This target is a winged helix-turn-helix domain, annotated ArnR1-like, from the Methanomicrobiales, an order of methane-producing archaea. Domains with this fold commonly bind DNA. The binder is a 92-residue minibinder. Structures and binding effects here are all computed, the effects from scores of the modelled interface; none has been measured in an experiment.

Target sequence: MSGRRTAFEIYWEILVFCRTPQSFTAIINRCDLNSKTGQEYLRFLVEKGYIVEVAEGDRIRYVATERAGEYTALFSSLYRKLFDAPPRFKL

Starting binder sequence: GNISKSELKSSFKKLFKFLGDPALFLAREAGSEDALRYYLREARRELRRLINNMKRRVRRRGIVDEALENFSFDDLDLDEDVEDHIEEFRRQ

Predicted complex (target, then binder):
């Protein structure tokens, strides 16, 4: 994994990306996760109501919920106050 | 700076709850207070890492933020939050 991202940062990336419906493959590629780790993060987010699974035909898409917006807004607001820029997690 | 120490404390405590509240759920499924203590300890460790990462990023970008530079993980005093989760677990 990225040795410098915390779980907080990875959740932020997933939830921001999933503001629009996204496939599992798109999520792991966008967030630089392997399949096992991606499944674990998504299971947490689905179980806690931060992401919902939406059927589009025979495909499953993941979409962030309103509850996720509270988290991403909190994190983005903190980051912006410190950096005056969108969150980026490279050192 | 751009943010007060009080705002930092409030924000980091809210982020702690993002991991701490699911820890209670997982521990209840396992039926184990030891699991809860483990998950809460991991949540604290992740938050400490986040704070340190933010300090490094601010310093590397040449940003001066006295509140963050002087902010210690110990300023959060998460012991009360941890105790609240443990009490809730015991109540079931």
């Amino acid at each position: 994994m990225s040795g410098r991202r915390t779980a907080f940062e990875i959740y932020w990336e997933i939830l921001v990306f999933c503001r629009t419906p996204q496939s599992f493959t798109a999520i792991i590629n966008r967030c630089d996760l392997n399949s096992k780790t991606g499944q674990e993060y998504l299971r947490f987010l689905v179980e806690k109501g931060y992401i919902v699974e939406v059927a589009e035909g025979d495909r499953i898409r993941y979409v962030a919920t309103e509850r996720a917006g509270e988290y991403t807004a909190l994190f983005s607001s903190l980051y912006r106050k410190l950096f005056d820029a969108p969150p980026r997690f490279k050192l | 700076g751009n943010i007060s120490k009080s705002e930092l404390k409030s924000s980091f405590k809210k982020l702690f709850k993002f991991l701490g509240d699911p820890a209670l759920f997982l521990a209840r499924e396992a039926g184990s207070e030891d699991a809860l203590r483990y998950y809460l300890r991991e949540a604290r460790r992740e938050l400490r890492r986040l704070i340190n990462n933010m300090k490094r990023r601010v310093r590397r970008r040449g940003i001066v933020d006295e509140a963050l530079e002087n902010f210690s993980f110990d300023d959060l005093d998460l012991d009360e939050d941890v105790e609240d989760h443990i009490e809730e677990f015991r109540r079931q």

The site on the target is mostly helical. Its greasy surface includes F8, Y11, F44, Y71, L74, F75, L78, Y79, L82 and F83. Positive charges, among them R4, R5, R43, K48 and K81, lie around it, with E9 and E47 as acidic exceptions.

The starting binder covers this surface mainly with helices 1 and 2. From helix 1, L15 and F18 reach the target's aromatic residues, while E7 pairs with target K81. From helix 2, L50 and M54 pack against target F75, and R49 and N53 H-bond to the backbone of the target's R5 and R4. Each mutant below is compared with the baseline, the best design so far.

### R56K

Problem: R56 sits on binder helix 2. What does R56K do to binding?

Solution: Nothing notable; predicted binding holds steady, and the baseline keeps R56. Neither R56 nor K56 has a lasting contact with the target, and the edit preserves the positive charge, which probably explains the small effect. The model does lose the N53 H-bond to target R4 and the R57 salt bridge with target E9, without a visible penalty.

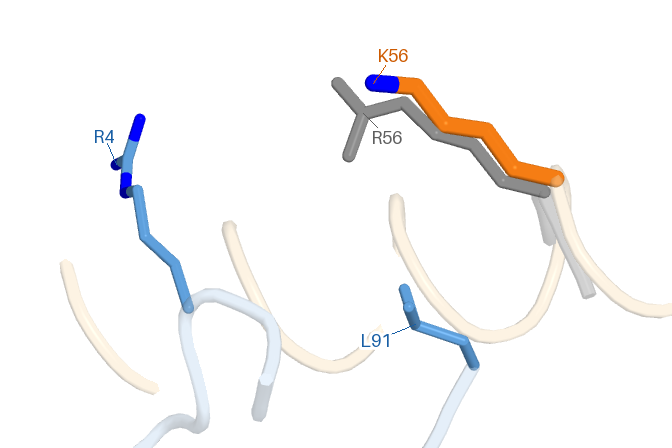
Close-up of R56K with target residues R4 and L91; the old side chain is gray, the new one orange and the target blue. Each close-up shows one of several predicted models, with close polar atoms joined by dashes; a bond that most other predictions lack is treated as absent in the text.

### M54F and R60E

Problem: Both residues are on binder helix 2. Is M54F, made together with R60E, a gain-of-affinity substitution?

Solution: Yes, predicted affinity plainly improves, and both edits join the baseline. M54 packs on target F75, L78 and L82; F54 keeps all three and adds Y79 and F83. A flat aromatic ring probably suits this aromatic-rich patch. R60 only grazes target L91 and E60 touches nothing steadily, so the contacts point to F54, though the pair is not separated here.

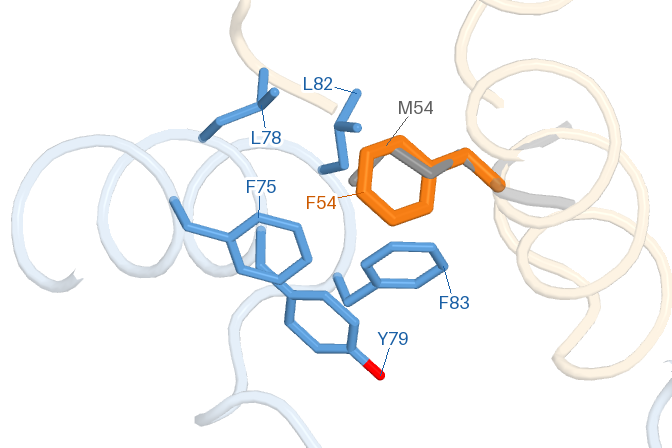
Close-up of M54F with target residues F75, L78, Y79, L82 and F83.

### N2S and F54M

Problem: N2 lies in the binder's first loop, and F54 is the helix 2 residue just installed. What happens to binding in the N2S, F54M variant?

Solution: It likely goes down, so the baseline keeps N2 and F54. M54 holds target F75 and L78 but loses Y79, L82 and F83. Position 2 makes only slight contact with target K81 before and after. Loss of the aromatic ring is the likelier cause, consistent with the previous mutant, which also changed R60.

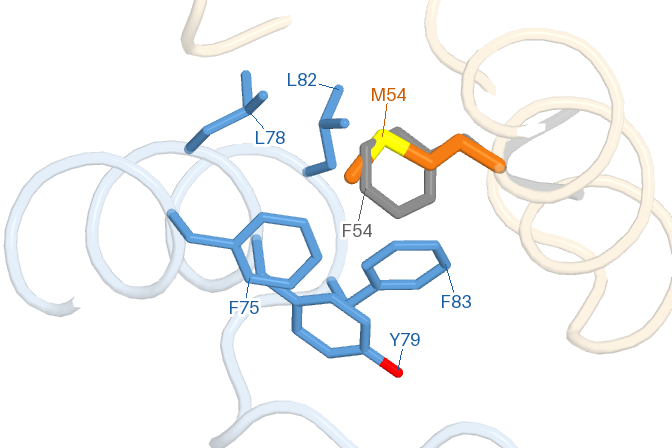
Close-up of F54M with target residues F75, L78, Y79, L82 and F83.

### V58A and L68F

Problem: V58 is on binder helix 2 and L68 on helix 3. What does this pair of edits do to binding?

Solution: It strengthens predicted binding, and A58 and F68 enter the baseline. V58 packs on target F83, while the smaller A58 makes only light contact with it. F68 packs on target L82, just as L68 does. The listed contacts therefore don't explain the gain, and it can't be assigned to either edit.

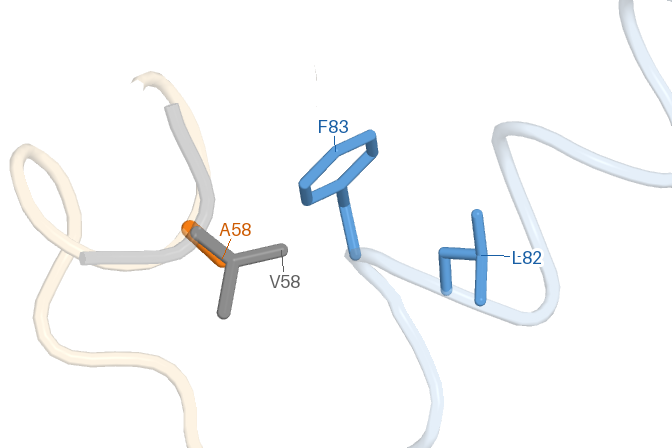
Close-up of V58A with target residues L82 and F83.

### P22Q

Problem: P22 is on binder helix 1, beside the target's F44 and K48. Is P22Q a gain-of-affinity substitution?

Solution: Yes, affinity is predicted to improve, and Q22 joins the baseline. P22 packs on target F44 and K48. Q22 gives up K48, keeps F44, and both packs on and H-bonds to target Y11. The polar side chain probably helps by offering Y11 a partner that proline's cannot. Nearby, L19 gains target A7 and D21 gains target F44. This edit is made alone, so the gain belongs to it.

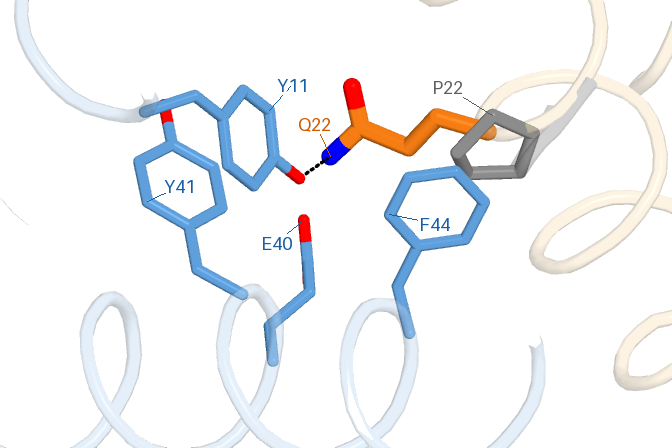
Close-up of P22Q, with the old binder laid onto the new pose, and target residues Y11, E40, Y41 and F44.

### E7A and E29Q

Problem: E7 and E29 are acidic residues on binder helix 1. What happens to binding in the E7A, E29Q variant?

Solution: It likely stays put, and the baseline keeps both glutamates. E7 forms a salt bridge with target K81, which A7 loses entirely. E29 forms one with target R43, which Q29 replaces with an H-bond. One inference is that these charge pairs add little in the model, perhaps because they are exposed to water.

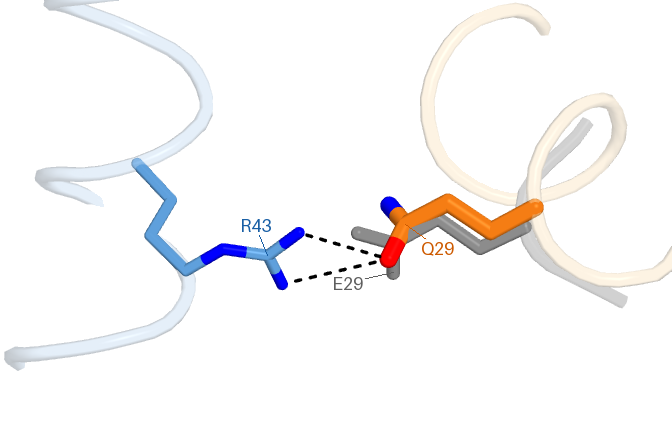
Close-up of E29Q with target residue R43.

### R56P and R57M

Problem: These neighbors are on binder helix 2. What do R56P and R57M do to binding?

Solution: Nothing notable; binding is expected to hold steady, and the baseline stays as it is. R56 only brushes target S2 and G3, and P56 has no lasting contact. R57 H-bonds to target Y79 and packs on Y79 and F83; M57 keeps the packing without the H-bond. That retained greasy contact may be what matters most at position 57.

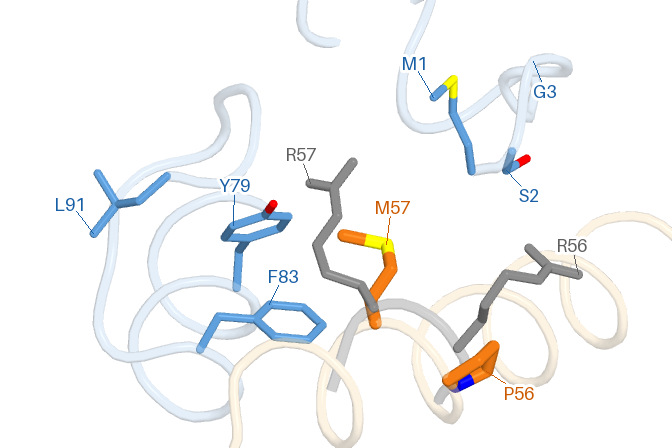
Close-up of R56P and R57M with target residues M1, S2, G3, Y79, F83 and L91.

### K14I and D21W

Problem: Both residues are on binder helix 1. Is this double mutant a gain-of-affinity change?

Solution: No, it is predicted to reduce affinity, and the baseline keeps K14 and D21. Position 14 packs on target L74 either way, and position 21 on target F44 either way. L15 even gains target F75. These contacts don't account for the loss; the much greater bulk of W21 is one possible cause, but the edits are not separated.

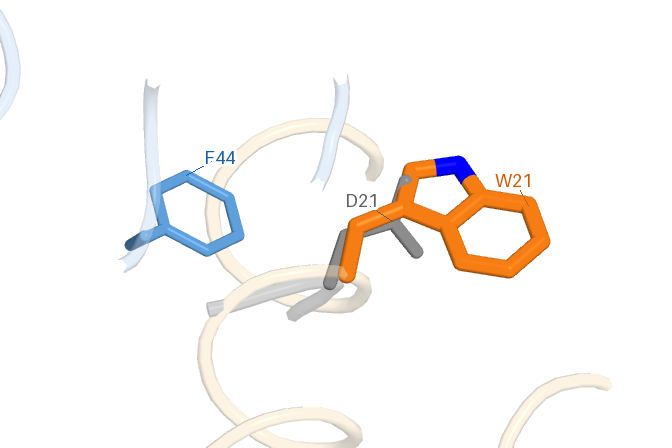
Close-up of D21W with target residue F44.

### N53H

Problem: N53 is on binder helix 2, facing the target's N-terminal loop. What happens to binding in the N53H variant?

Solution: It likely stays put, so the baseline keeps N53. Both side chains H-bond to the backbone of target R4, and F54 next door gains target L78. Histidine is also polar, which probably lets it fill the same role.

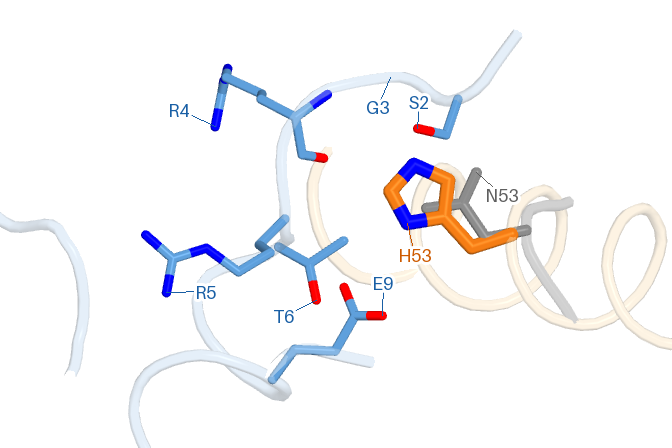
Close-up of N53H with target residues S2, G3, R4, R5, T6 and E9.

### E7A and R57M

Problem: E7 is on binder helix 1 and R57 on helix 2. What does changing both do to binding?

Solution: Nothing notable; predicted binding holds steady, and the baseline is unchanged. A7 loses the salt bridge with target K81. M57 loses the H-bond to target Y79 but still packs on Y79 and F83. As in the earlier mutants with these edits, the two polar links seem dispensable in the model.

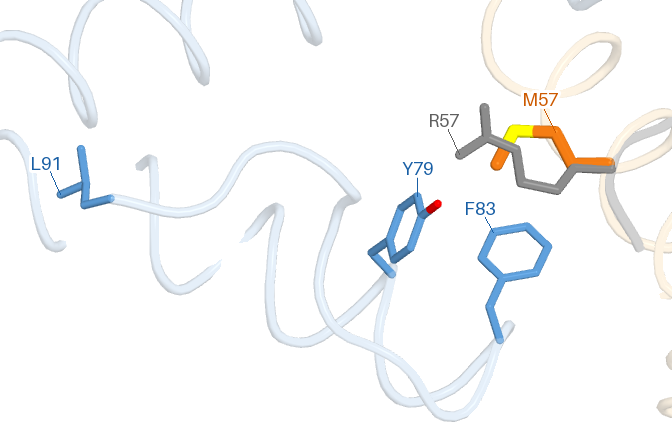
Close-up of R57M with target residues Y79, F83 and L91.

### D21V and L47A

Problem: D21 is on binder helix 1 and L47 on helix 2. Is this pair a gain-of-affinity change?

Solution: No, predicted affinity is unchanged, and the baseline keeps D21 and L47. V21 holds target F44 and adds K48. A47 still packs on target F8 despite its smaller size. L50 loses target F75 while L15 gains it, so the greasy contacts probably balance out.

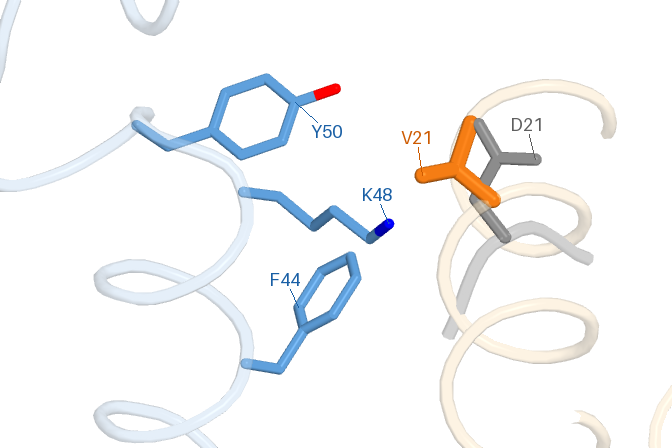
Close-up of D21V with target residues F44, K48 and Y50.

### L47A and F54H

Problem: Both residues are on binder helix 2. What happens to binding in the L47A, F54H variant?

Solution: It likely stays put, and the baseline is unchanged. A47 again keeps target F8. F54 packs on target F75, Y79, L82 and F83; H54 loses only F75, which L15 picks up. Histidine is still aromatic, which may be why it serves here.

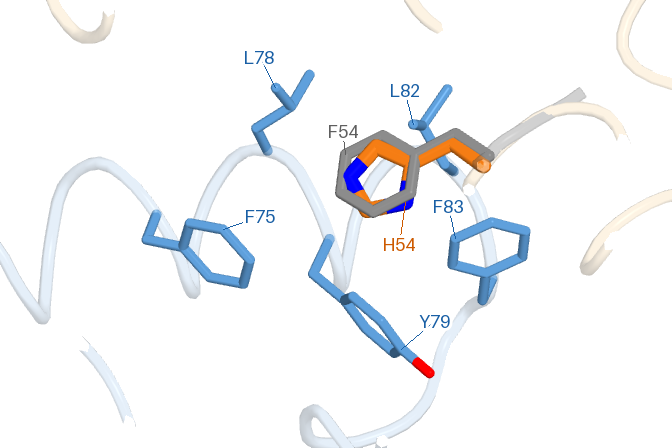
Close-up of F54H with target residues F75, L78, Y79, L82 and F83.

### F12W and N53F

Problem: F12 is on binder helix 1 and N53 on helix 2. What do these two larger side chains do to binding?

Solution: They weaken it sharply, by prediction, and the baseline keeps F12 and N53. W12 still packs on target L78. F53 trades the H-bond to the R4 backbone for packing on target E9, and R49 loses its H-bond to the R5 backbone. The lost polar links may contribute, but the contacts don't show which edit does the harm.

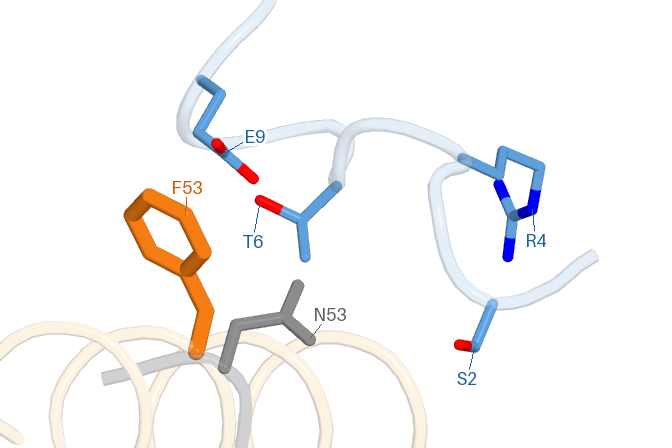
Close-up of N53F with target residues S2, R4, T6 and E9.

### L26Y and E46Q

Problem: L26 is on binder helix 1 and E46 on helix 2. Is this double mutant a gain-of-affinity change?

Solution: No, affinity is predicted to stay unchanged, and so does the baseline. L26 packs on target E40; Y26 instead H-bonds to its backbone. Q46 keeps E46's packing on target T6 and its H-bond to the A7 backbone, and adds F8. Glutamine is similar in size and still polar, which fits the steady result.

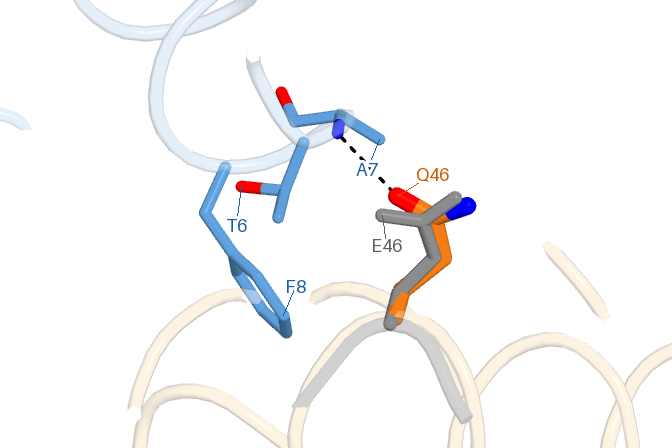
Close-up of E46Q with target residues T6, A7 and F8.

### N53F and F54Y

Problem: These neighbors are on binder helix 2. What happens to binding in the N53F, F54Y variant?

Solution: It likely stays put, and the baseline keeps N53 and F54. F53 loses the H-bond to the R4 backbone and packs on target T6. Y54 loses target L82 but keeps F75, Y79 and F83, and both packs on and H-bonds to E9. The retained aromatic ring and the new polar link may offset what is lost.

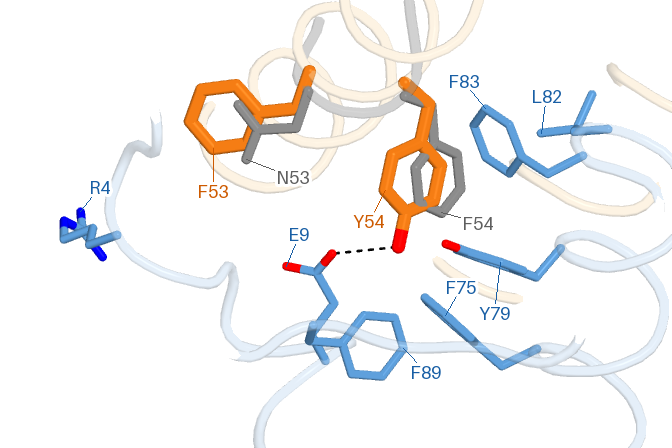
Close-up of N53F and F54Y with target residues R4, E9, F75, Y79, L82, F83 and F89.

### L26T and F54I

Problem: L26 is on binder helix 1 and F54 on helix 2. What do L26T and F54I do to binding?

Solution: They weaken predicted binding, and the baseline is unchanged. T26 loses target E40. I54 keeps target Y79 and F83 but drops F75 and L82. Isoleucine is greasy but not aromatic, a plausible reason for the loss, though L26T may share the blame.

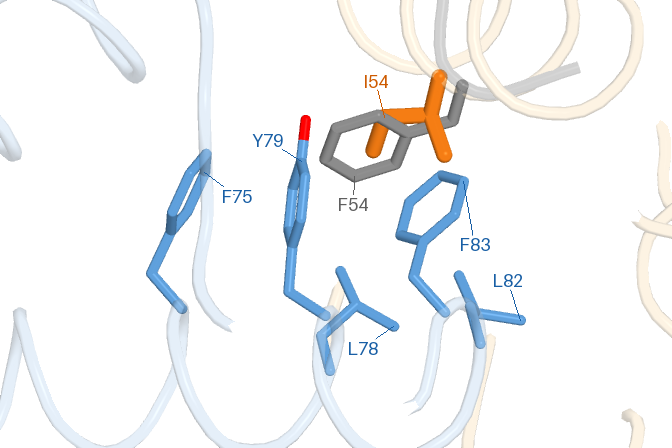
Close-up of F54I with target residues F75, L78, Y79, L82 and F83.

### F18I and E29Y

Problem: Both residues are on binder helix 1. Is this pair a gain-of-affinity change?

Solution: No, it is predicted to reduce affinity, and the baseline keeps F18 and E29. I18 holds target Y11, Y50 and Y71 but loses F44. Y29 loses the salt bridge with target R43 and gains no lasting contact. The smaller, non-aromatic I18 probably fills the pocket less well, but E29Y could matter too.

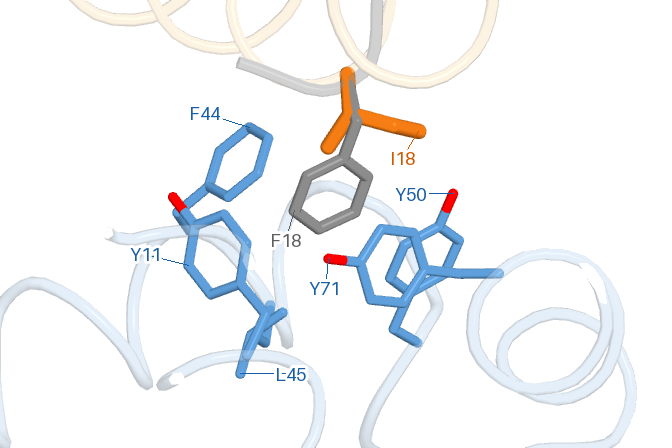
Close-up of F18I with target residues Y11, F44, L45, Y50 and Y71.

### L47F and R49I

Problem: Both residues are on binder helix 2. What happens to binding in the L47F, R49I variant?

Solution: It likely goes down, and by a large margin, so the baseline keeps L47 and R49. F47 still packs on target F8. R49 H-bonds to the backbone of target R4 and R5; I49 cannot, and keeps only its packing on T6. Losing those H-bonds is a likely cause, despite R49's like charge near R4, but L47F is not ruled out.

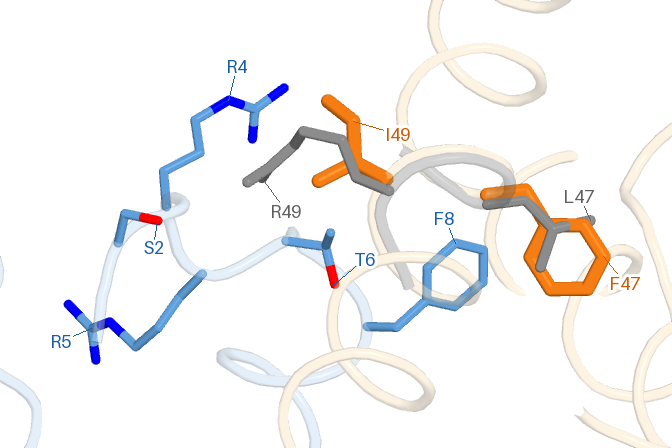
Close-up of L47F and R49I with target residues S2, R4, R5, T6 and F8.

### I3R and Q22M

Problem: I3 is in the binder's first loop and Q22 on helix 1. What do I3R and Q22M do to binding?

Solution: They weaken predicted binding, and the baseline keeps I3 and Q22. I3 packs on target K81, a contact R3 loses, perhaps because both side chains are positive. M22 keeps target F44 but loses both the packing on and the H-bond to Y11. Either edit could be responsible.

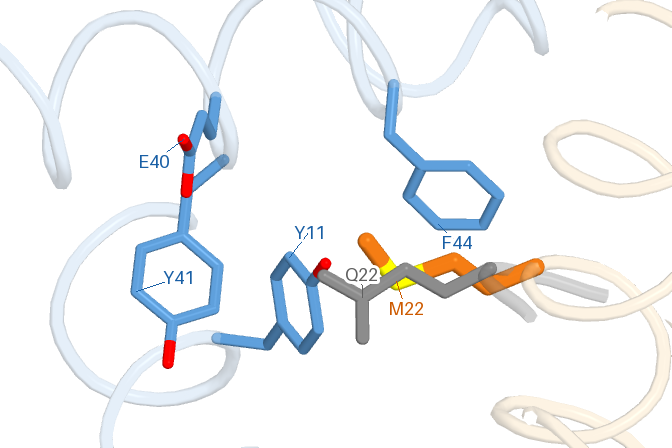
Close-up of Q22M with target residues Y11, E40, Y41 and F44.

### The best design

The best design is the baseline as it now stands: the starting binder with P22Q, M54F, V58A, R60E and L68F. Its predicted binding is far stronger than the start's, and its modelled interface is confident.

Final binder sequence: GNISKSELKSSFKKLFKFLGDQALFLAREAGSEDALRYYLREARRELRRLINNFKRRARERGIVDEAFENFSFDDLDLDEDVEDHIEEFRRQ

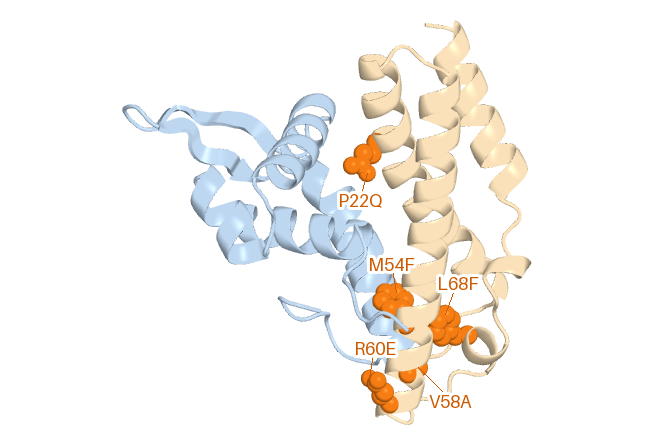
The whole final complex, with the target pale blue, the binder pale orange and the side chains that differ from the start shown as orange spheres.

### What this target wants from a binder

The predictions favor an aromatic side chain at position 54, against target F75, Y79, L82 and F83. Phenylalanine serves well, and tyrosine and histidine hold steady in double mutants; methionine and isoleucine do worse, also in pairs. At position 22, they favor a side chain that can both H-bond to target Y11 and pack on F44, as glutamine does.

Keep F18 among the target's aromatic residues and R49 on the backbone of R4 and R5. Both recommendations are tentative, since each was tested only alongside another edit. F12W, K14I with D21W, and I3R also appear only in losing pairs, so treat them with caution.

Other positions look tolerant. E7, R56 and R57 can change without a predicted loss, and L47 can shrink to alanine. N53 accepts histidine, while phenylalanine there gives mixed results depending on its partner edit. E29 tolerates glutamine, but its swap to tyrosine comes with a loss.

Overall, the predictions favor aromatic packing on the greasy patch and well-placed polar side chains at its edge. They advise against giving up those contacts for bulk, or for added positive charge near K81.